Interviewer: The target is the lysozyme inhibitor LprI-like N-terminal domain-containing protein from Jeongeupia.

Target sequence: MRSALLSLLLIAGLVHAEPSPPAISECDQRSSNRAELSQCLGQLETGAVRDRLNAEAAARAAMRRLEQTTPASQALSTFETDVAAYAAYRSAHCAWAGASFFGGSIAAVAMQTCRIDMDRRRADELSRFYMN

Starting minibinder sequence: MTPEDRRMRDLAMQVIRAADRGEPVDEDLAQRTLRHMETMGTPAAVRIAAMVRLVLKDRGWPTD

Folding the sequences together gives this model.
Amino acid sequence: MRSALLSLLLIAGLVHAEPSPPAISECDQRSSNRAELSQCLGQLETGAVRDRLNAEAAARAAMRRLEQTTPASQALSTFETDVAAYAAYRSAHCAWAGASFFGGSIAAVAMQTCRIDMDRRRADELSRFYMN
Amino acid sequence: MTPEDRRMRDLAMQVIRAADRGEPVDEDLAQRTLRHMETMGTPAAVRIAAMVRLVLKDRGWPTD
Repeated sequence: MRSALLSLLLIAGLVHAEPSPPAISECDQRSSNRAELSQCLGQLETGAVRDRLNAEAAARAAMRRLEQTTPASQALSTFETDVAAYAAYRSAHCAWAGASFFGGSIAAVAMQTCRIDMDRRRADELSRFYMN
Repeated sequence: MTPEDRRMRDLAMQVIRAADRGEPVDEDLAQRTLRHMETMGTPAAVRIAAMVRLVLKDRGWPTD
């Protein structure tokens, strides 16, 4: 506990967004049984999806504005293609992540945590590079 | 992945599977596989470690 506080102080020299810990690690720390783990992951997933959708909506608005001033850029249409490609990749990749285990609770957790971690990274990426 | 890493991962998966099926769990095996998965640190090993740790917690066994 004291070491974790000291680590936070060592990082405090810069104001920056900390990367989210892996969803499984975050929920592991807060859970004593399967029901608590499932509840924690469900809450993180709801938040991660909302954060991604909000970041996409903000980026879409920015691309719509850019296209209004620079129509040949195709900024909005290429962004919509990126949104669709991300959703398809996330679905396929996380299904494969779960399938790489031979079923059971670990397969379901692998699929769910894959989706959470990907959506968090997506939201962070869009928030840092596309939203002003 | 070394042959030892694969063996320990497979044993950790057996611990998780036994718990899933309500079968007896070997605490020593669970503890040893947990420590190995923590050492590997790969994304898959982190997930496996979390699940083995939950098996231990559910039985009131130490996880430190």

Designer: The structures and binding effects are all computed rather than measured, so they may be mistaken.

Interviewer: The binder's Ile48, in helix 3, rests against the target's Phe101. Does Ile48Val help or hurt?

Designer: Neither, according to the prediction. Valine still reaches Phe101, so the extra methyl group seems dispensable. Elsewhere, the binder's Lys57 loses its packing against target Ser32. The starting design remains the running best.

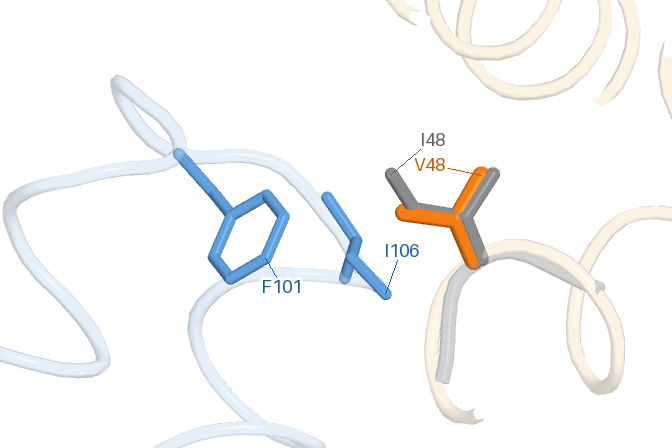
Ile48Val is shown with target Phe101 and Ile106, with the old side chain gray, the new one orange and the target's residues blue. Here and below, any dashes link polar atoms that lie close in one sampled model; a bond that most other predictions lack is treated as absent in the text.

Interviewer: Binder Asp58, also in helix 3, only grazes target Ser32 and Asn33. Any binding penalty from Asp58Ile?

Designer: Yes, a large predicted penalty. The mutant has no reliable modelled placement on the target, so its contacts are unknown. A branched hydrophobic side chain may be a poor match for this polar loop.

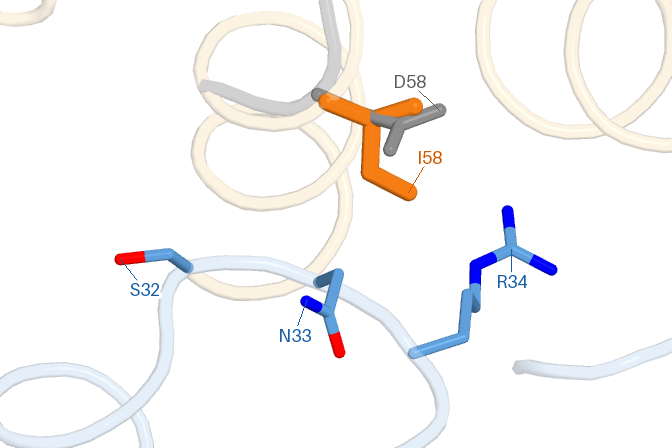
Asp58Ile is laid onto the earlier design's pose, beside target Ser32, Asn33 and Arg34.

Interviewer: Next door, binder Lys57 forms a salt bridge with target Asp28, hydrogen-bonds to the backbone of Asp28 and Ser31, and lies against Ser32. Can Lys57Thr be regarded as beneficial for engaging the target?

Designer: No, it is predicted to be highly detrimental, and no dependable bound arrangement emerges. Threonine is short and uncharged, so it probably cannot replace the bonds made by lysine's amino group.

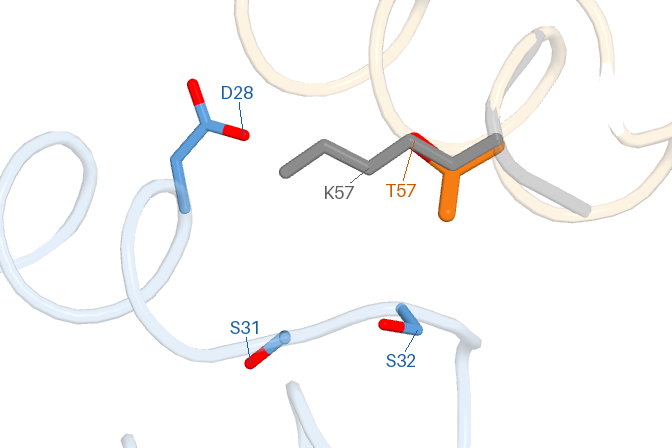
Lys57Thr is laid onto the earlier design's pose, near target Asp28, Ser31 and Ser32.

Interviewer: In helix 1, binder Asp20 hydrogen-bonds to both the side chain and the backbone of target Ser105. What is the expected outcome of Asp20Gly relative to the running best?

Designer: Binding is likely impaired, and the mutant's position on the target is uncertain. Glycine has no side chain to accept those hydrogen bonds, and its flexibility may also loosen the helix.

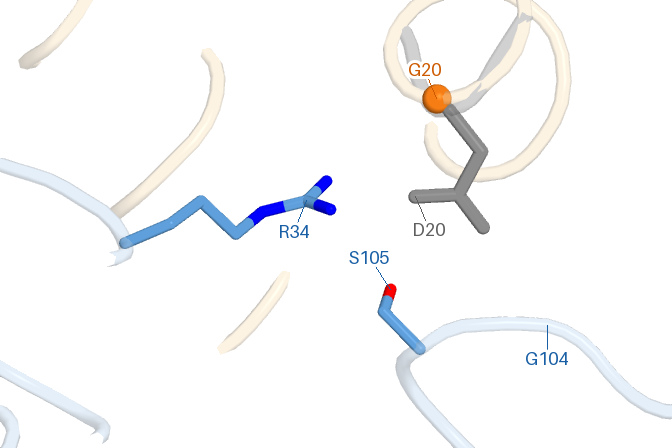
Asp20Gly is laid onto the earlier design's pose, with target Arg34, Gly104 and Ser105.

Interviewer: Back to binder Lys57, which holds target Asp28 and the Ser31 backbone. Does Lys57Gln help or hurt?

Designer: It hurts predicted binding, leaving no trustworthy picture of the complex. Glutamine can donate hydrogen bonds, but it is neutral and shorter than lysine, which suggests that polarity alone is not enough here.

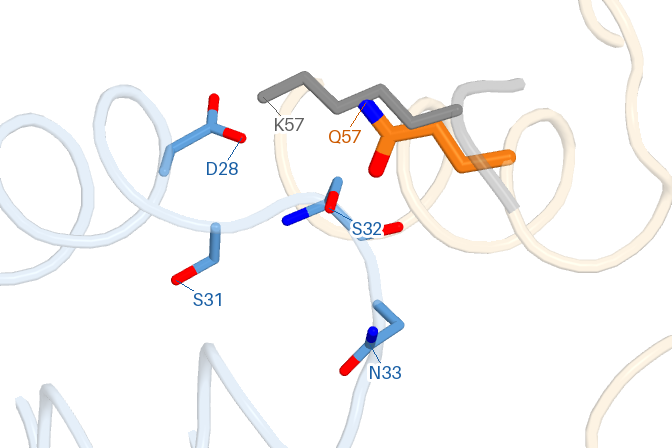
Lys57Gln is shown with target Asp28, Ser31, Ser32 and Asn33.

Interviewer: Binder Arg17, in helix 1, leans on target Phe102. Any binding penalty from Arg17Met?

Designer: None is predicted, and no bonus either. Methionine gives up the Phe102 contact and just brushes target Gly103 and Gly104. Neither arginine's charge nor that packing appears essential.

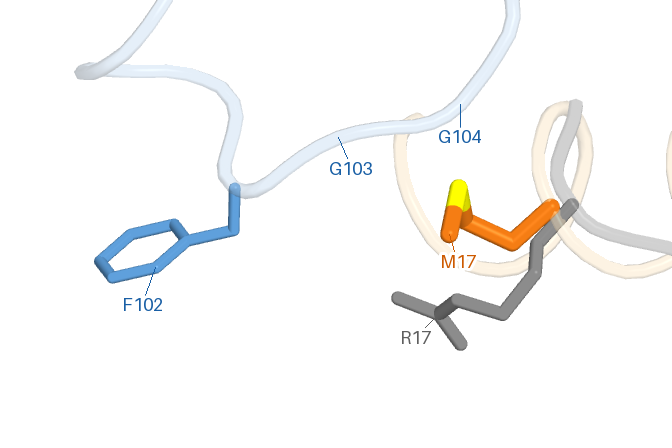
Arg17Met is shown beside target Phe102, Gly103 and Gly104.

Interviewer: Binder Ala50, in helix 3, sits against target Ile24 and Asp28. Can Ala50Leu be regarded as beneficial?

Designer: No, it is computed to be detrimental, and the mutant cannot be placed with confidence. Alanine already touches the target helix, so leucine may be too bulky for the gap.

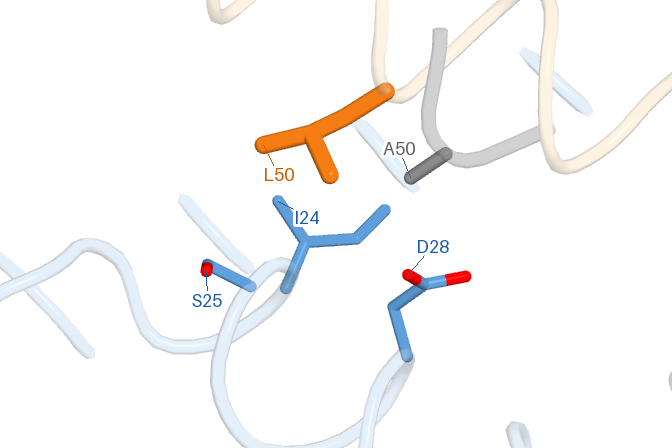
Ala50Leu is shown with target Ile24, Ser25 and Asp28.

Interviewer: At that same contact with target Ile24 and Asp28, what is the expected outcome of Ala50Val?

Designer: Likely comparable to the running best. Valine keeps both contacts, although binder Leu54 no longer rests on target Arg34. There seems to be room for a little more than alanine, with no reward for filling it.

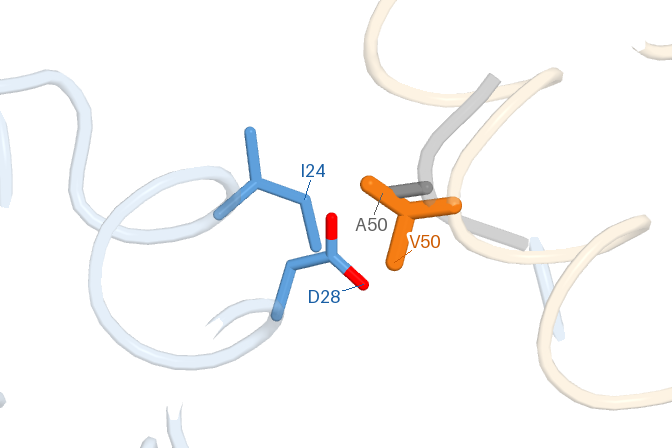
Ala50Val is shown with target Ile24 and Asp28.

Interviewer: A turn earlier in helix 3, binder Val46 makes only glancing contact with target Ile24 and Ser25. Does Val46Trp help or hurt?

Designer: Neither, as modelled. Tryptophan reaches target Pro22. This position probably lies at the rim of the interface, where a large ring fits but adds little.

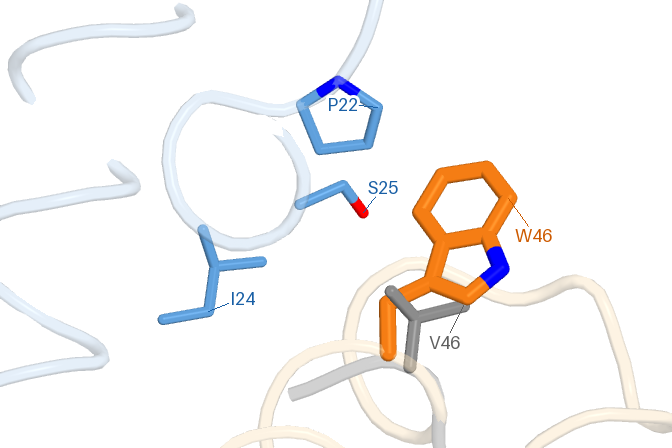
Val46Trp is shown near target Pro22, Ile24 and Ser25.

Interviewer: Binder Ala44, also in helix 3, has no consistent contact with the target. Any binding penalty from Ala44Tyr?

Designer: No penalty is expected, nor any bonus. Tyrosine hydrogen-bonds to the backbone of target Ser100 and lies against Phe101. The contacts do not explain why these additions bring no gain.

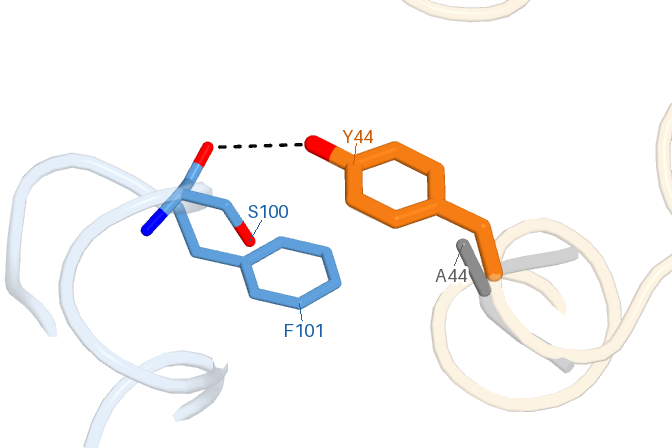
Ala44Tyr is shown with target Ser100 and Phe101.

Interviewer: Binder Arg53, in helix 3, presses against target Asp28 and forms a salt bridge with it. Can Arg53His be regarded as beneficial?

Designer: No, it is predicted to be inconsequential. Histidine still touches Asp28, with a hydrogen bond in place of the salt bridge. That may suffice because binder Lys57 still offers Asp28 a positive partner.

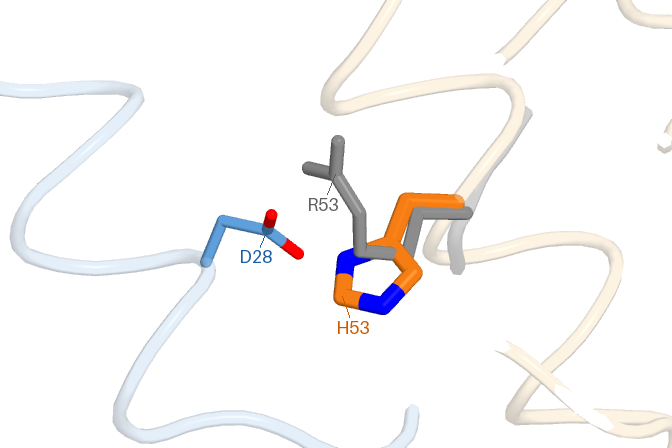
Arg53His is shown beside target Asp28.

Interviewer: Return to binder Arg17 and its contact with target Phe102. What is the expected outcome of Arg17Ile?

Designer: Binding is likely much impaired relative to the running best, with no credible bound arrangement. Since methionine is tolerated, the lost charge is an unlikely cause. Isoleucine branches close to the backbone and may fit badly where the flexible chains of arginine and methionine can adjust.

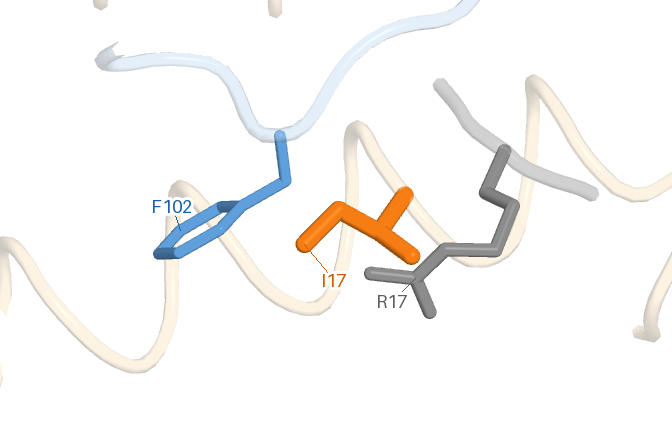
Arg17Ile is shown beside target Phe102.

Interviewer: Consider binder Lys57 again, with its contacts to target Asp28, Ser31 and Ser32. Does Lys57Tyr help or hurt?

Designer: It hurts badly in the prediction, and the binding geometry is unresolved. Tyrosine is long, but rigid and neutral. Together with threonine and glutamine, it suggests that this site needs a positive charge on a long, flexible chain. The starting design is still the running best.

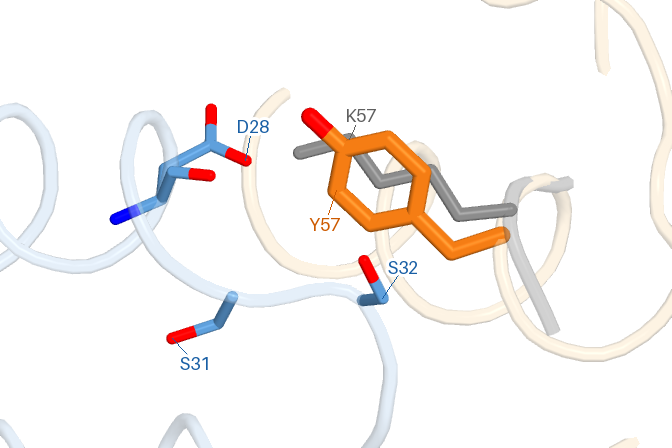
Lys57Tyr is laid onto the earlier design's pose, near target Asp28, Ser31 and Ser32.

Interviewer: Binder Asp58 has just that light touch on target Ser32 and Asn33. Any binding penalty from Asp58Glu?

Designer: None; it's a large predicted bonus, and this mutant becomes the running best. Glutamate settles against target Asn33 and hydrogen-bonds to the backbone of Arg34, while binder Leu54 gains contact with target Ser31. The charge is unchanged, so reach is the likely explanation: an extra methylene lets the carboxylate meet a backbone amide. Isoleucine could not accept such a bond.

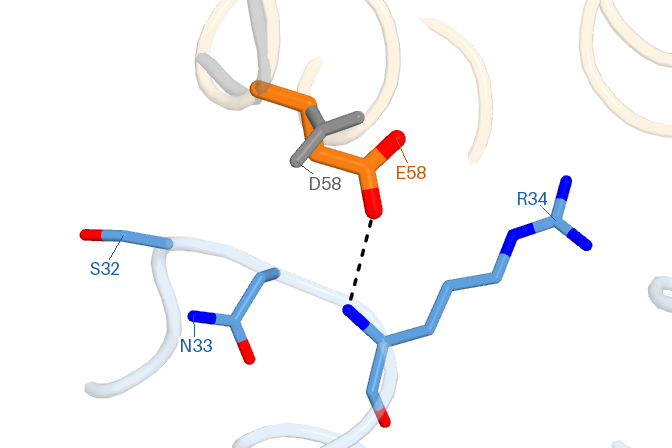
Asp58Glu is shown with target Ser32, Asn33 and Arg34.

Interviewer: With Glu58 carried forward, binder Ala19 in helix 1 skims target Arg34. Can Ala19Asp be regarded as beneficial for engaging the target?

Designer: Yes, it is predicted to be beneficial, and it joins Glu58 in the running best. Aspartate forms a salt bridge with Arg34, and binder Arg47 picks up a contact with target Ile24. The gain probably comes from giving the target's positive side chain a partner that alanine cannot supply.

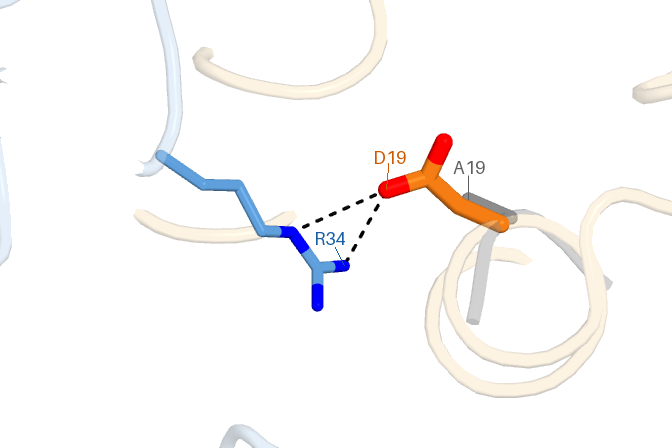
Ala19Asp is shown beside target Arg34.

Interviewer: Binder Arg47, in helix 3, now lies against target Ile24 and Ala110 and hydrogen-bonds to Thr113. What is the expected outcome of Arg47Leu relative to the running best?

Designer: Binding is likely improved, so Leu47 is kept as well. Leucine loses the hydrogen bond but retains target Ile24 and Ala110 and adds Phe101, Ile106 and Val109. Those residues form a hydrophobic patch, which presumably suits a compact nonpolar side chain better than a charged one that is costly to strip of water.

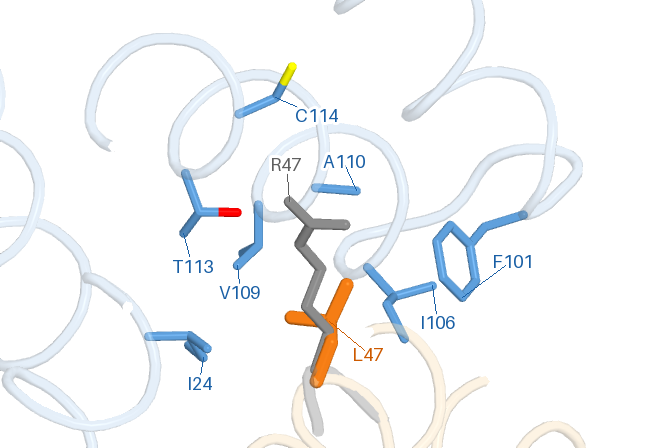
Arg47Leu is shown among target Ile24, Phe101, Ile106, Val109, Ala110, Thr113 and Cys114.

Interviewer: Binder Glu58 contacts target Asn33 and hydrogen-bonds to the Arg34 backbone. Does Glu58Lys help or hurt?

Designer: It hurts predicted binding, so glutamate stays. Lysine loses both interactions and merely grazes target Ser32. It cannot accept the backbone hydrogen bond, and its charge may be unwelcome near Arg34. Length seems useful here when it delivers a suitable acceptor.

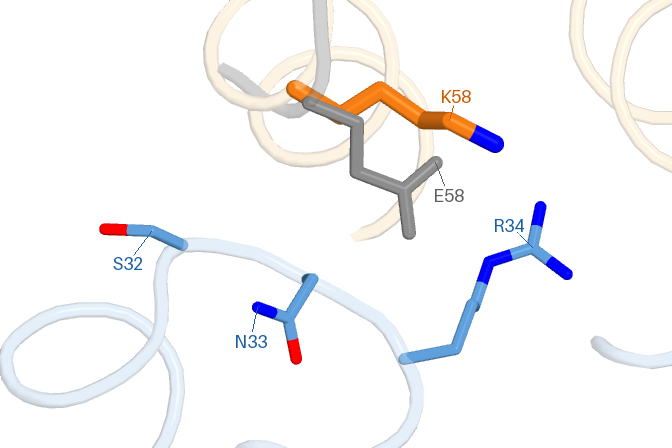
Glu58Lys is shown with target Ser32, Asn33 and Arg34.

Interviewer: Which design ranks best overall?

Designer: The one carrying Ala19Asp + Arg47Leu + Asp58Glu. Its predicted binding is far better than that of the starting design, and its interface is modelled with confidence.

Final sequence: MTPEDRRMRDLAMQVIRADDRGEPVDEDLAQRTLRHMETMGTPAAVLIAAMVRLVLKERGWPTD

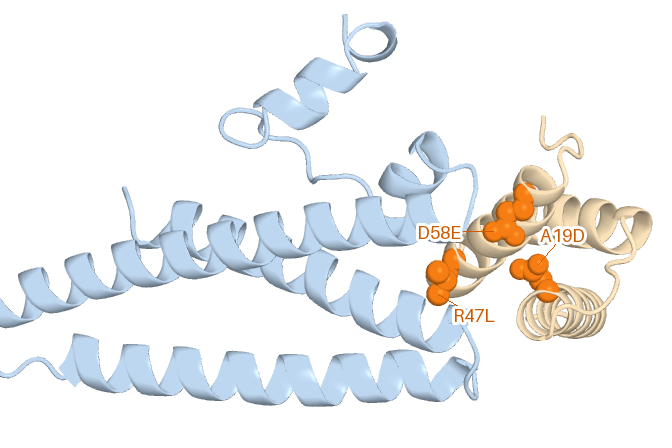
The whole final complex is shown with the target pale blue, the binder pale orange and the side chains that differ from the start as orange spheres.

Interviewer: What does this target want from a binder?

Designer: The predictions favor a hydrophobic core with well-placed charged groups beside it. In the core, binder Leu47 covers the patch formed by target Ile24, Phe101, Ile106, Val109 and Ala110. Binder Met13, Ile16, Ile48 and Met51 share parts of that surface, and Leu54 lies along target Ser31 to Arg34 and Leu37. Of these supporting positions only 48 is varied, and valine serves about as well there, so the case for the others rests on modelled contacts alone.

Among the charged groups, the predictions favor lysine at binder position 57 for target Asp28 and the nearby backbone, and glutamate at 58 to reach the backbone of target Arg34. They also favor aspartates at binder positions 19 and 20. In the final model both form salt bridges with target Arg34, and binder Asp20 also hydrogen-bonds to target Ser105.

Binder position 50 is best kept small, as alanine or valine, and position 17 flexible, as arginine or methionine. Tyrosine at 44, tryptophan at 46 and histidine at 53 are tolerated without predicted gain, so a new contact is not automatically an improvement. The predictions weigh against neutral replacements at 57, isoleucine or lysine at 58, glycine at 20, leucine at 50 and isoleucine at 17.